Mutating an antibody Fv against a DUF3617 family protein

The target is a DUF3617 family protein from Hyphomicrobiales. Its site spans a short helical stretch, several strand residues and loops rich in acidic side chains.

Target sequence: MMRRPLALLVLMAAPTLAQAAGGPLDGNYGNKEGCIYARTGDSSGADDFFLLTKEALTTSVAACEIKKIGKTHGDTTDVTFSCQAEGEDSGGDIAGKVIRTGKDAVKVTMGDGSSYGPYKRCK

Starting antibody Fv: VH: QVQLQQPGAELVQPGTSVRLSCKASGYSFTLFELHWVKQRPGQGLEWIGEIIPLIDKTNYNEKFKTKATLTVDKSSSTAYMQLSSLTSEDSAVYYCTRGGRGKRGFTYWGQGTLVTVSA VL: DIQMTQSPASLSASVGETVTITCRASGNINNRLAWYQQKQGKSPQLLVYNANNLADGVPSRFSGSESGTQYSLKINSLQPEDFGSYYCQHYQTFPYTFGSGTKLELK

All structures and outcomes here are computed predictions that no measurement has verified. Binder residues are marked HC (heavy chain) or LC (light chain), and unmarked residues are the target's. Numbering runs sequentially along each chain. Each candidate is built on and compared with the working design, the best so far, which is initially the starting Fv.

Q: Is predicted binding to the target worse or better with HC Lys57Thr + LC Arg32Tyr?

A: Neither; it is about unchanged. LC Tyr32 keeps the arginine's hydrogen bond to the Ser44 backbone and also rests against that residue. HC Lys57 only grazes Ala38 and Arg39, and the threonine only grazes Thr40, so little seems at stake there.

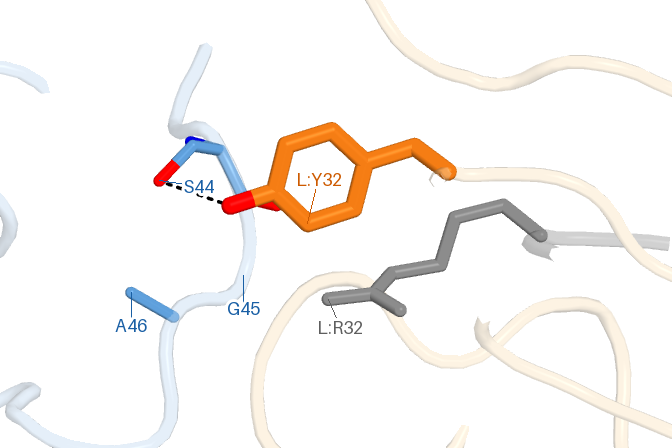
LC Arg32Tyr beside Ser44, Gly45 and Ala46, with the old side chain gray, the new one orange and target residues blue. Throughout, dashed lines are the polar contacts of just the one model drawn; the text follows the consensus of the predictions, so the two can differ.

Q: Is the HC Ile52Val + HC Leu54Val candidate expected to bind less or more avidly than the working design?

A: About equally avidly. HC Val52 lies against Tyr37 and Gly41 as the isoleucine does, suggesting that a smaller branched hydrocarbon suffices. HC Val54 settles against Thr53, whereas the leucine makes only glancing contacts.

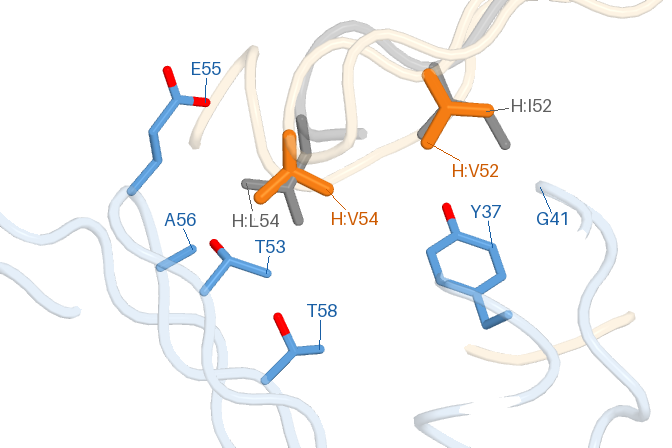
HC Ile52Val + HC Leu54Val with Tyr37, Gly41, Thr53 and Ala56.

Q: If HC Leu31Met goes into the binder, is the modelled complex more or less stable?

A: About equally stable. Methionine, also nonpolar but more flexible, preserves this CDR-H1 position's contacts with Ala63 and Glu65 and reaches Ala56 without evident benefit.

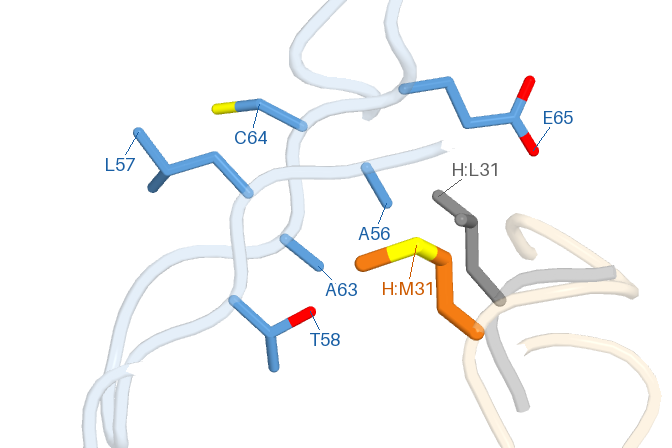
HC Leu31Met near Ala56, Ala63, Cys64 and Glu65.

Q: Is the HC Ile52Asn candidate predicted to be a poorer binder than the working design?

A: Yes, a far poorer one. The CDR-H2 isoleucine covers Tyr37 and Gly41, but with asparagine the binder cannot be placed reliably. Since valine is tolerated, the likely trouble is a polar amide where the aromatic ring favors a nonpolar partner.

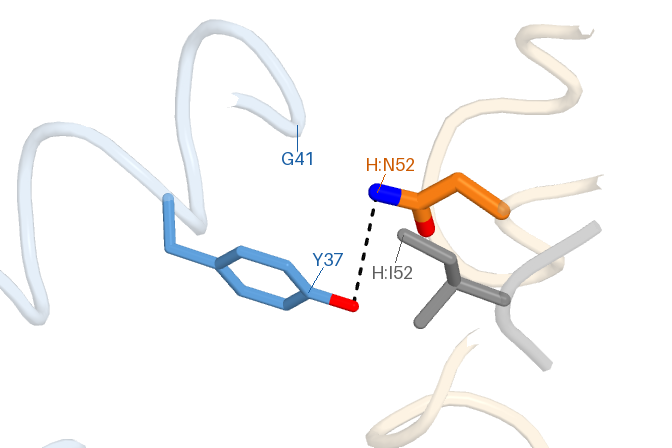
HC Ile52Asn with Tyr37 and Gly41.

Q: Is computed binding worse or better with HC Arg104Thr?

A: Neither; it is much the same. This CDR-H3 position makes no lasting target contact with either side chain. Next door, HC Lys103 switches its salt bridge from Asp42 to Asp47, so it still has an acidic partner.

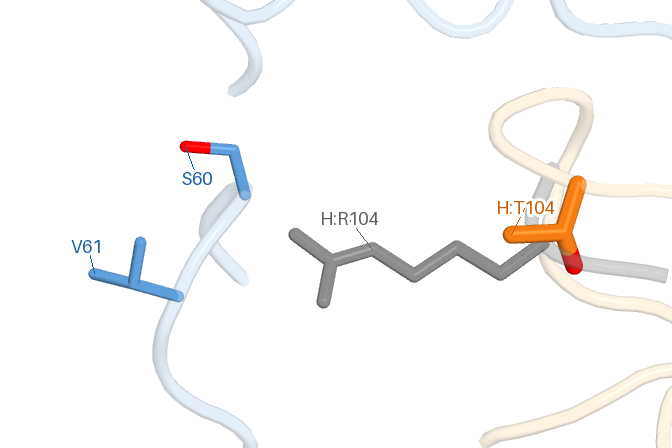
HC Arg104Thr with Ser60 and Val61.

Q: With HC Leu54Val alone, is the binder predicted to hold the target less or more avidly?

A: About equally avidly. The shorter CDR-H2 side chain again meets Thr53 in place of leucine's faint contacts, and HC Leu31 again adds Ala56 and Cys64. These additions bring no clear gain, and the starting Fv remains the working design.

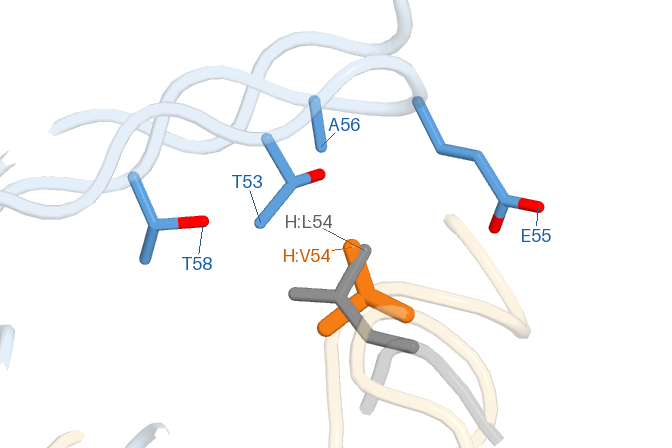
HC Leu54Val near Thr53, Glu55, Ala56 and Thr58.

Q: If HC Gly100Asn + HC Gly102Lys go into CDR-H3, is the predicted complex more or less stable?

A: More stable, and both mutations join the working design. HC Gly102 merely brushes Gly45, whereas the lysine lies against Glu86, bringing positive charge to an acidic loop. HC Asn100, like the glycine, only skims Glu86. HC Arg101 gains a backbone hydrogen bond to Ser43, while HC Arg98 loses its salt bridge to Glu86. Replacing glycines may also stiffen the loop, but neither mutation can be credited alone.

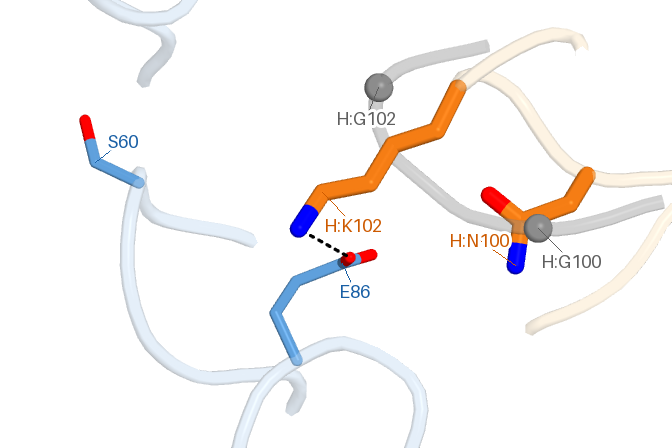
HC Gly100Asn + HC Gly102Lys with Ser60 and Glu86.

Q: Is the HC Ile55Leu candidate expected to be a poorer binder than the working design?

A: No, it is predicted to be better, and the mutation is kept. Both isomers sit against Tyr37 and Ala38 in the helix. Nearby, HC Leu54 gains contact with Glu55 and HC Lys57 with Arg39, although LC Tyr96 loses a hydrogen bond to Asp42. Leucine's different branching may let CDR-H2 fit more closely.

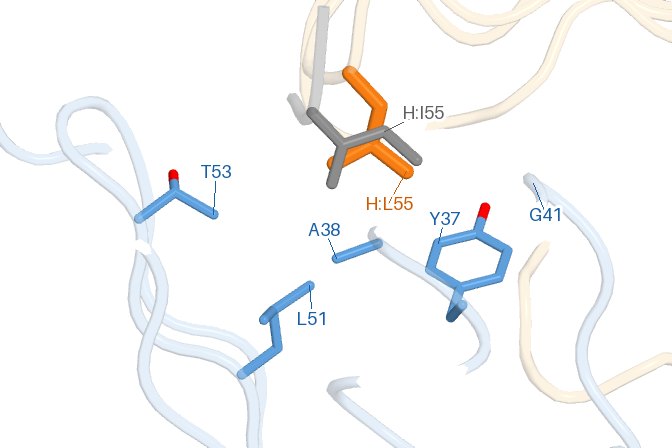
HC Ile55Leu near Tyr37, Ala38, Gly41 and Leu51.

Q: Is modelled binding worse or better with HC Leu55Gln + LC Phe94Arg?

A: Far worse. In the working design, HC Leu55 meets Tyr37 and Ala38, and LC Phe94 in CDR-L3 meets Asp42. The candidate yields no trustworthy bound arrangement. Trading nonpolar surfaces for polar groups is a plausible cause, but either mutation or both could be responsible.

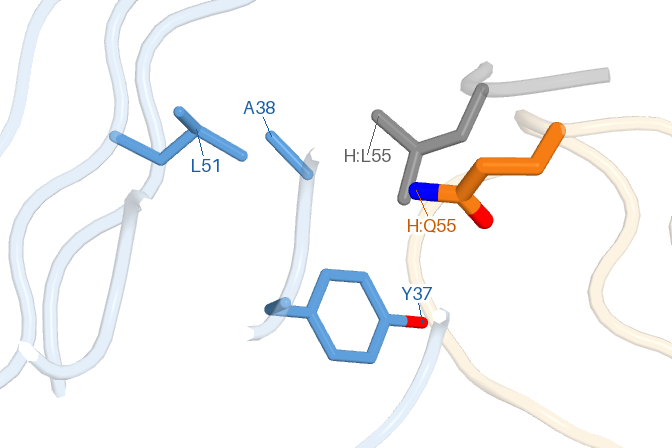
HC Leu55Gln with Tyr37, Ala38 and Leu51.

Q: Can you tell whether the HC Thr30Ile candidate is predicted to bind less or more avidly than the working design?

A: More avidly, so the mutation is carried forward. This CDR-H1 position gives up a hydrogen bond to Glu65 and instead lies against both Glu55 and Glu65. Glutamate has a hydrocarbon stem beneath its charged tip, and covering those stems may be worth more than a hydrogen bond for which water competes.

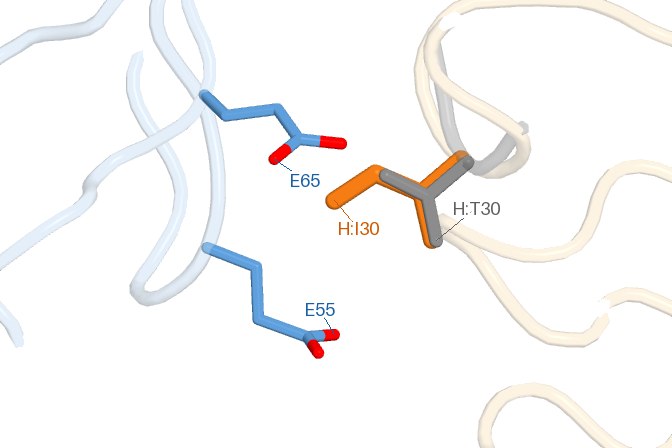
HC Thr30Ile with Glu55 and Glu65.

Q: If HC Leu54Ile goes into the binder, is the computed complex more or less stable?

A: About equally stable. Isoleucine keeps the contact with Ala56 but drops Glu55. New contacts of HC Lys57 with Thr40 and Gly41, and of LC Phe94 with Gly41, may compensate.

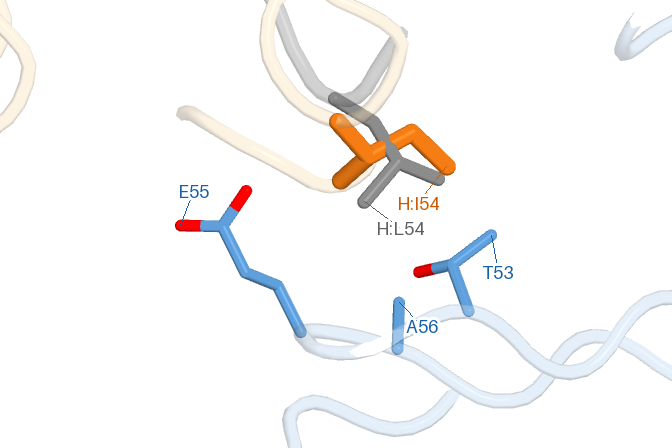
HC Leu54Ile beside Thr53, Glu55 and Ala56.

Q: Is the HC Glu33Arg + HC Leu55Trp candidate modelled as a poorer binder than the working design?

A: Yes, far poorer, with no dependable placement on the target. Before the change, HC Glu33 hydrogen-bonds to Tyr37 and HC Leu55 rests on Tyr37 and Ala38. A charge reversal and a bulky indole could each disrupt this patch, and their effects cannot be separated.

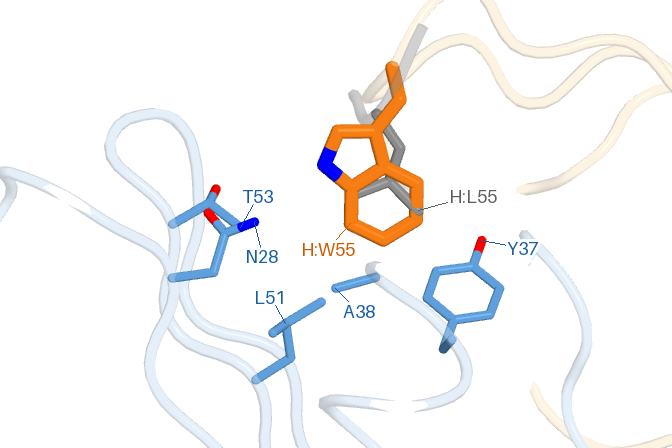
HC Leu55Trp with Tyr37, Ala38, Leu51 and Thr53.

Q: Is predicted binding worse or better with HC Ser28Thr?

A: Neither; it is essentially unchanged. Threonine still touches Glu65 but lacks serine's hydrogen bond to it, and HC Ile30 and HC Leu31 also lose their packing there. The contacts do not explain why this costs so little.

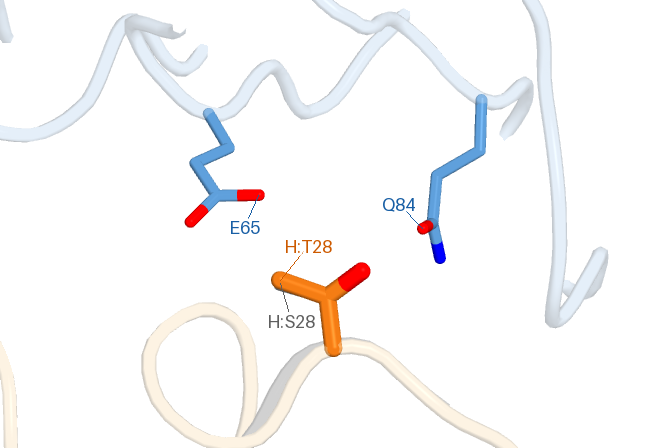
HC Ser28Thr near Glu65 and Gln84.

Q: Is the HC Gly26Asp candidate computed to bind less or more avidly than the working design?

A: About equally avidly. The CDR-H1 glycine only just reaches Asp89, and aspartate makes no persistent contact, so its charge probably lies too far out to matter.

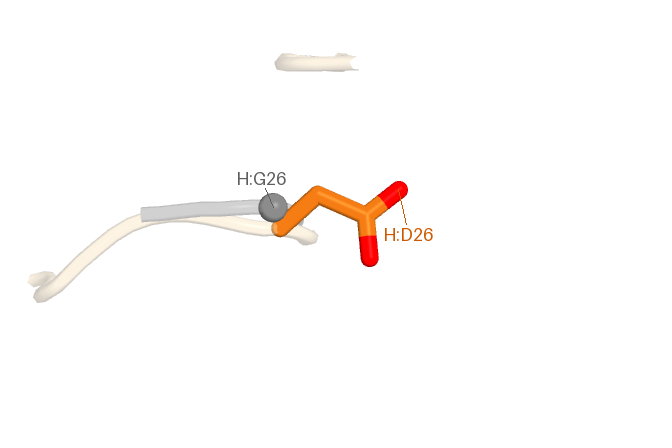
HC Gly26Asp, with no target residue close enough to be drawn.

Q: With HC Leu54Asn in the binder, is the complex expected to be more or less stable?

A: About equally stable. Asparagine stays against Ala56 and exchanges the Glu55 contact for a hydrogen bond to Thr53. Finding a partner for its amide may be why it serves as well as the nonpolar residues here.

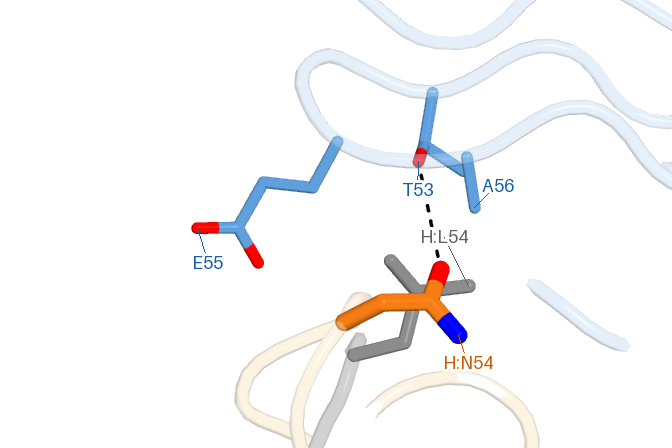
HC Leu54Asn with Thr53, Glu55 and Ala56.

Q: Is the HC Ile30Glu + HC Arg101Leu candidate predicted to be a poorer binder than the working design?

A: Yes, far poorer. HC Glu30 puts a negative charge close to Glu55 and no longer lies against Glu65. HC Leu101 retains contact with Tyr37 and Phe49 and the backbone hydrogen bond to Ser43, but loses arginine's salt bridge to Glu86 and its hydrogen bonds to the Ala46 and Thr59 backbones. Repulsion and lost polar contacts may both contribute, in unknown shares.

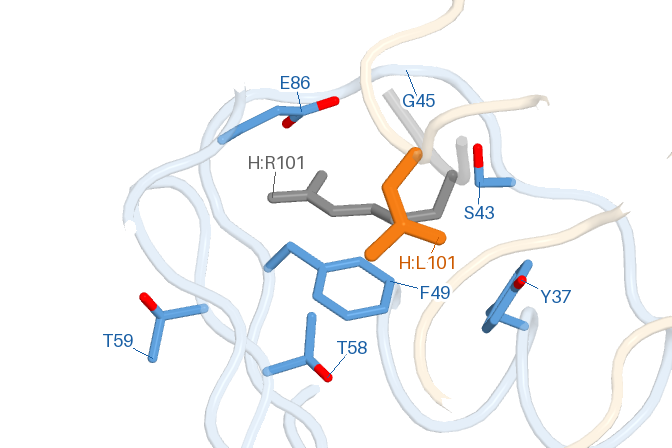
HC Arg101Leu among Tyr37, Ser43, Phe49, Thr58 and Glu86.

Q: Is modelled binding worse or better with HC Ile30Pro?

A: Worse. Isoleucine spans Glu55 and Glu65, while proline scarcely reaches Glu65. Its compact ring probably covers too little of this surface and may also constrain the CDR-H1 backbone.

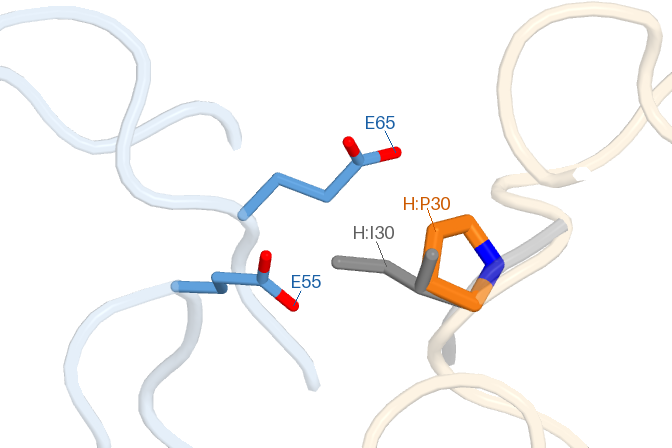
HC Ile30Pro with Glu55 and Glu65.

The best design overall carries HC Thr30Ile + HC Ile55Leu + HC Gly100Asn + HC Gly102Lys. It is predicted to bind far better than the starting Fv, and its interface is modelled with confidence.

Final sequence: VH: QVQLQQPGAELVQPGTSVRLSCKASGYSFILFELHWVKQRPGQGLEWIGEIIPLLDKTNYNEKFKTKATLTVDKSSSTAYMQLSSLTSEDSAVYYCTRGNRKKRGFTYWGQGTLVTVSA VL: DIQMTQSPASLSASVGETVTITCRASGNINNRLAWYQQKQGKSPQLLVYNANNLADGVPSRFSGSESGTQYSLKINSLQPEDFGSYYCQHYQTFPYTFGSGTKLELK

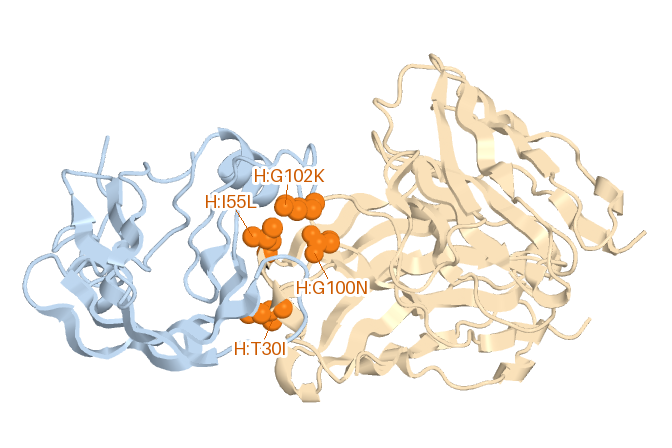
The whole final complex, with the target pale blue, the binder pale orange and side chains that differ from the start as orange spheres.

Against this target, the predictions favor moderately sized nonpolar side chains around Tyr37: isoleucine or valine at HC position 52 and leucine at HC position 55, with HC Glu33 supplying a hydrogen bond. They also favor isoleucine at HC position 30, across Glu55 and Glu65. The acidic loops appear to suit a basic CDR-H3, with HC Arg101 and HC Lys102 (introduced alongside HC Asn100) at Glu86, HC Lys103 at Asp42 and HC Arg98 at Asp89. HC positions 26, 28, 31, 54 and 104 accept the replacements tried, without gain.

The predictions argue against asparagine at HC position 52 and proline at HC position 30. On evidence from paired mutations only, they also discourage polar or very bulky residues at HC position 55, an acid beside Glu55, arginine in place of HC Glu33 or LC Phe94, and the loss of HC Arg101.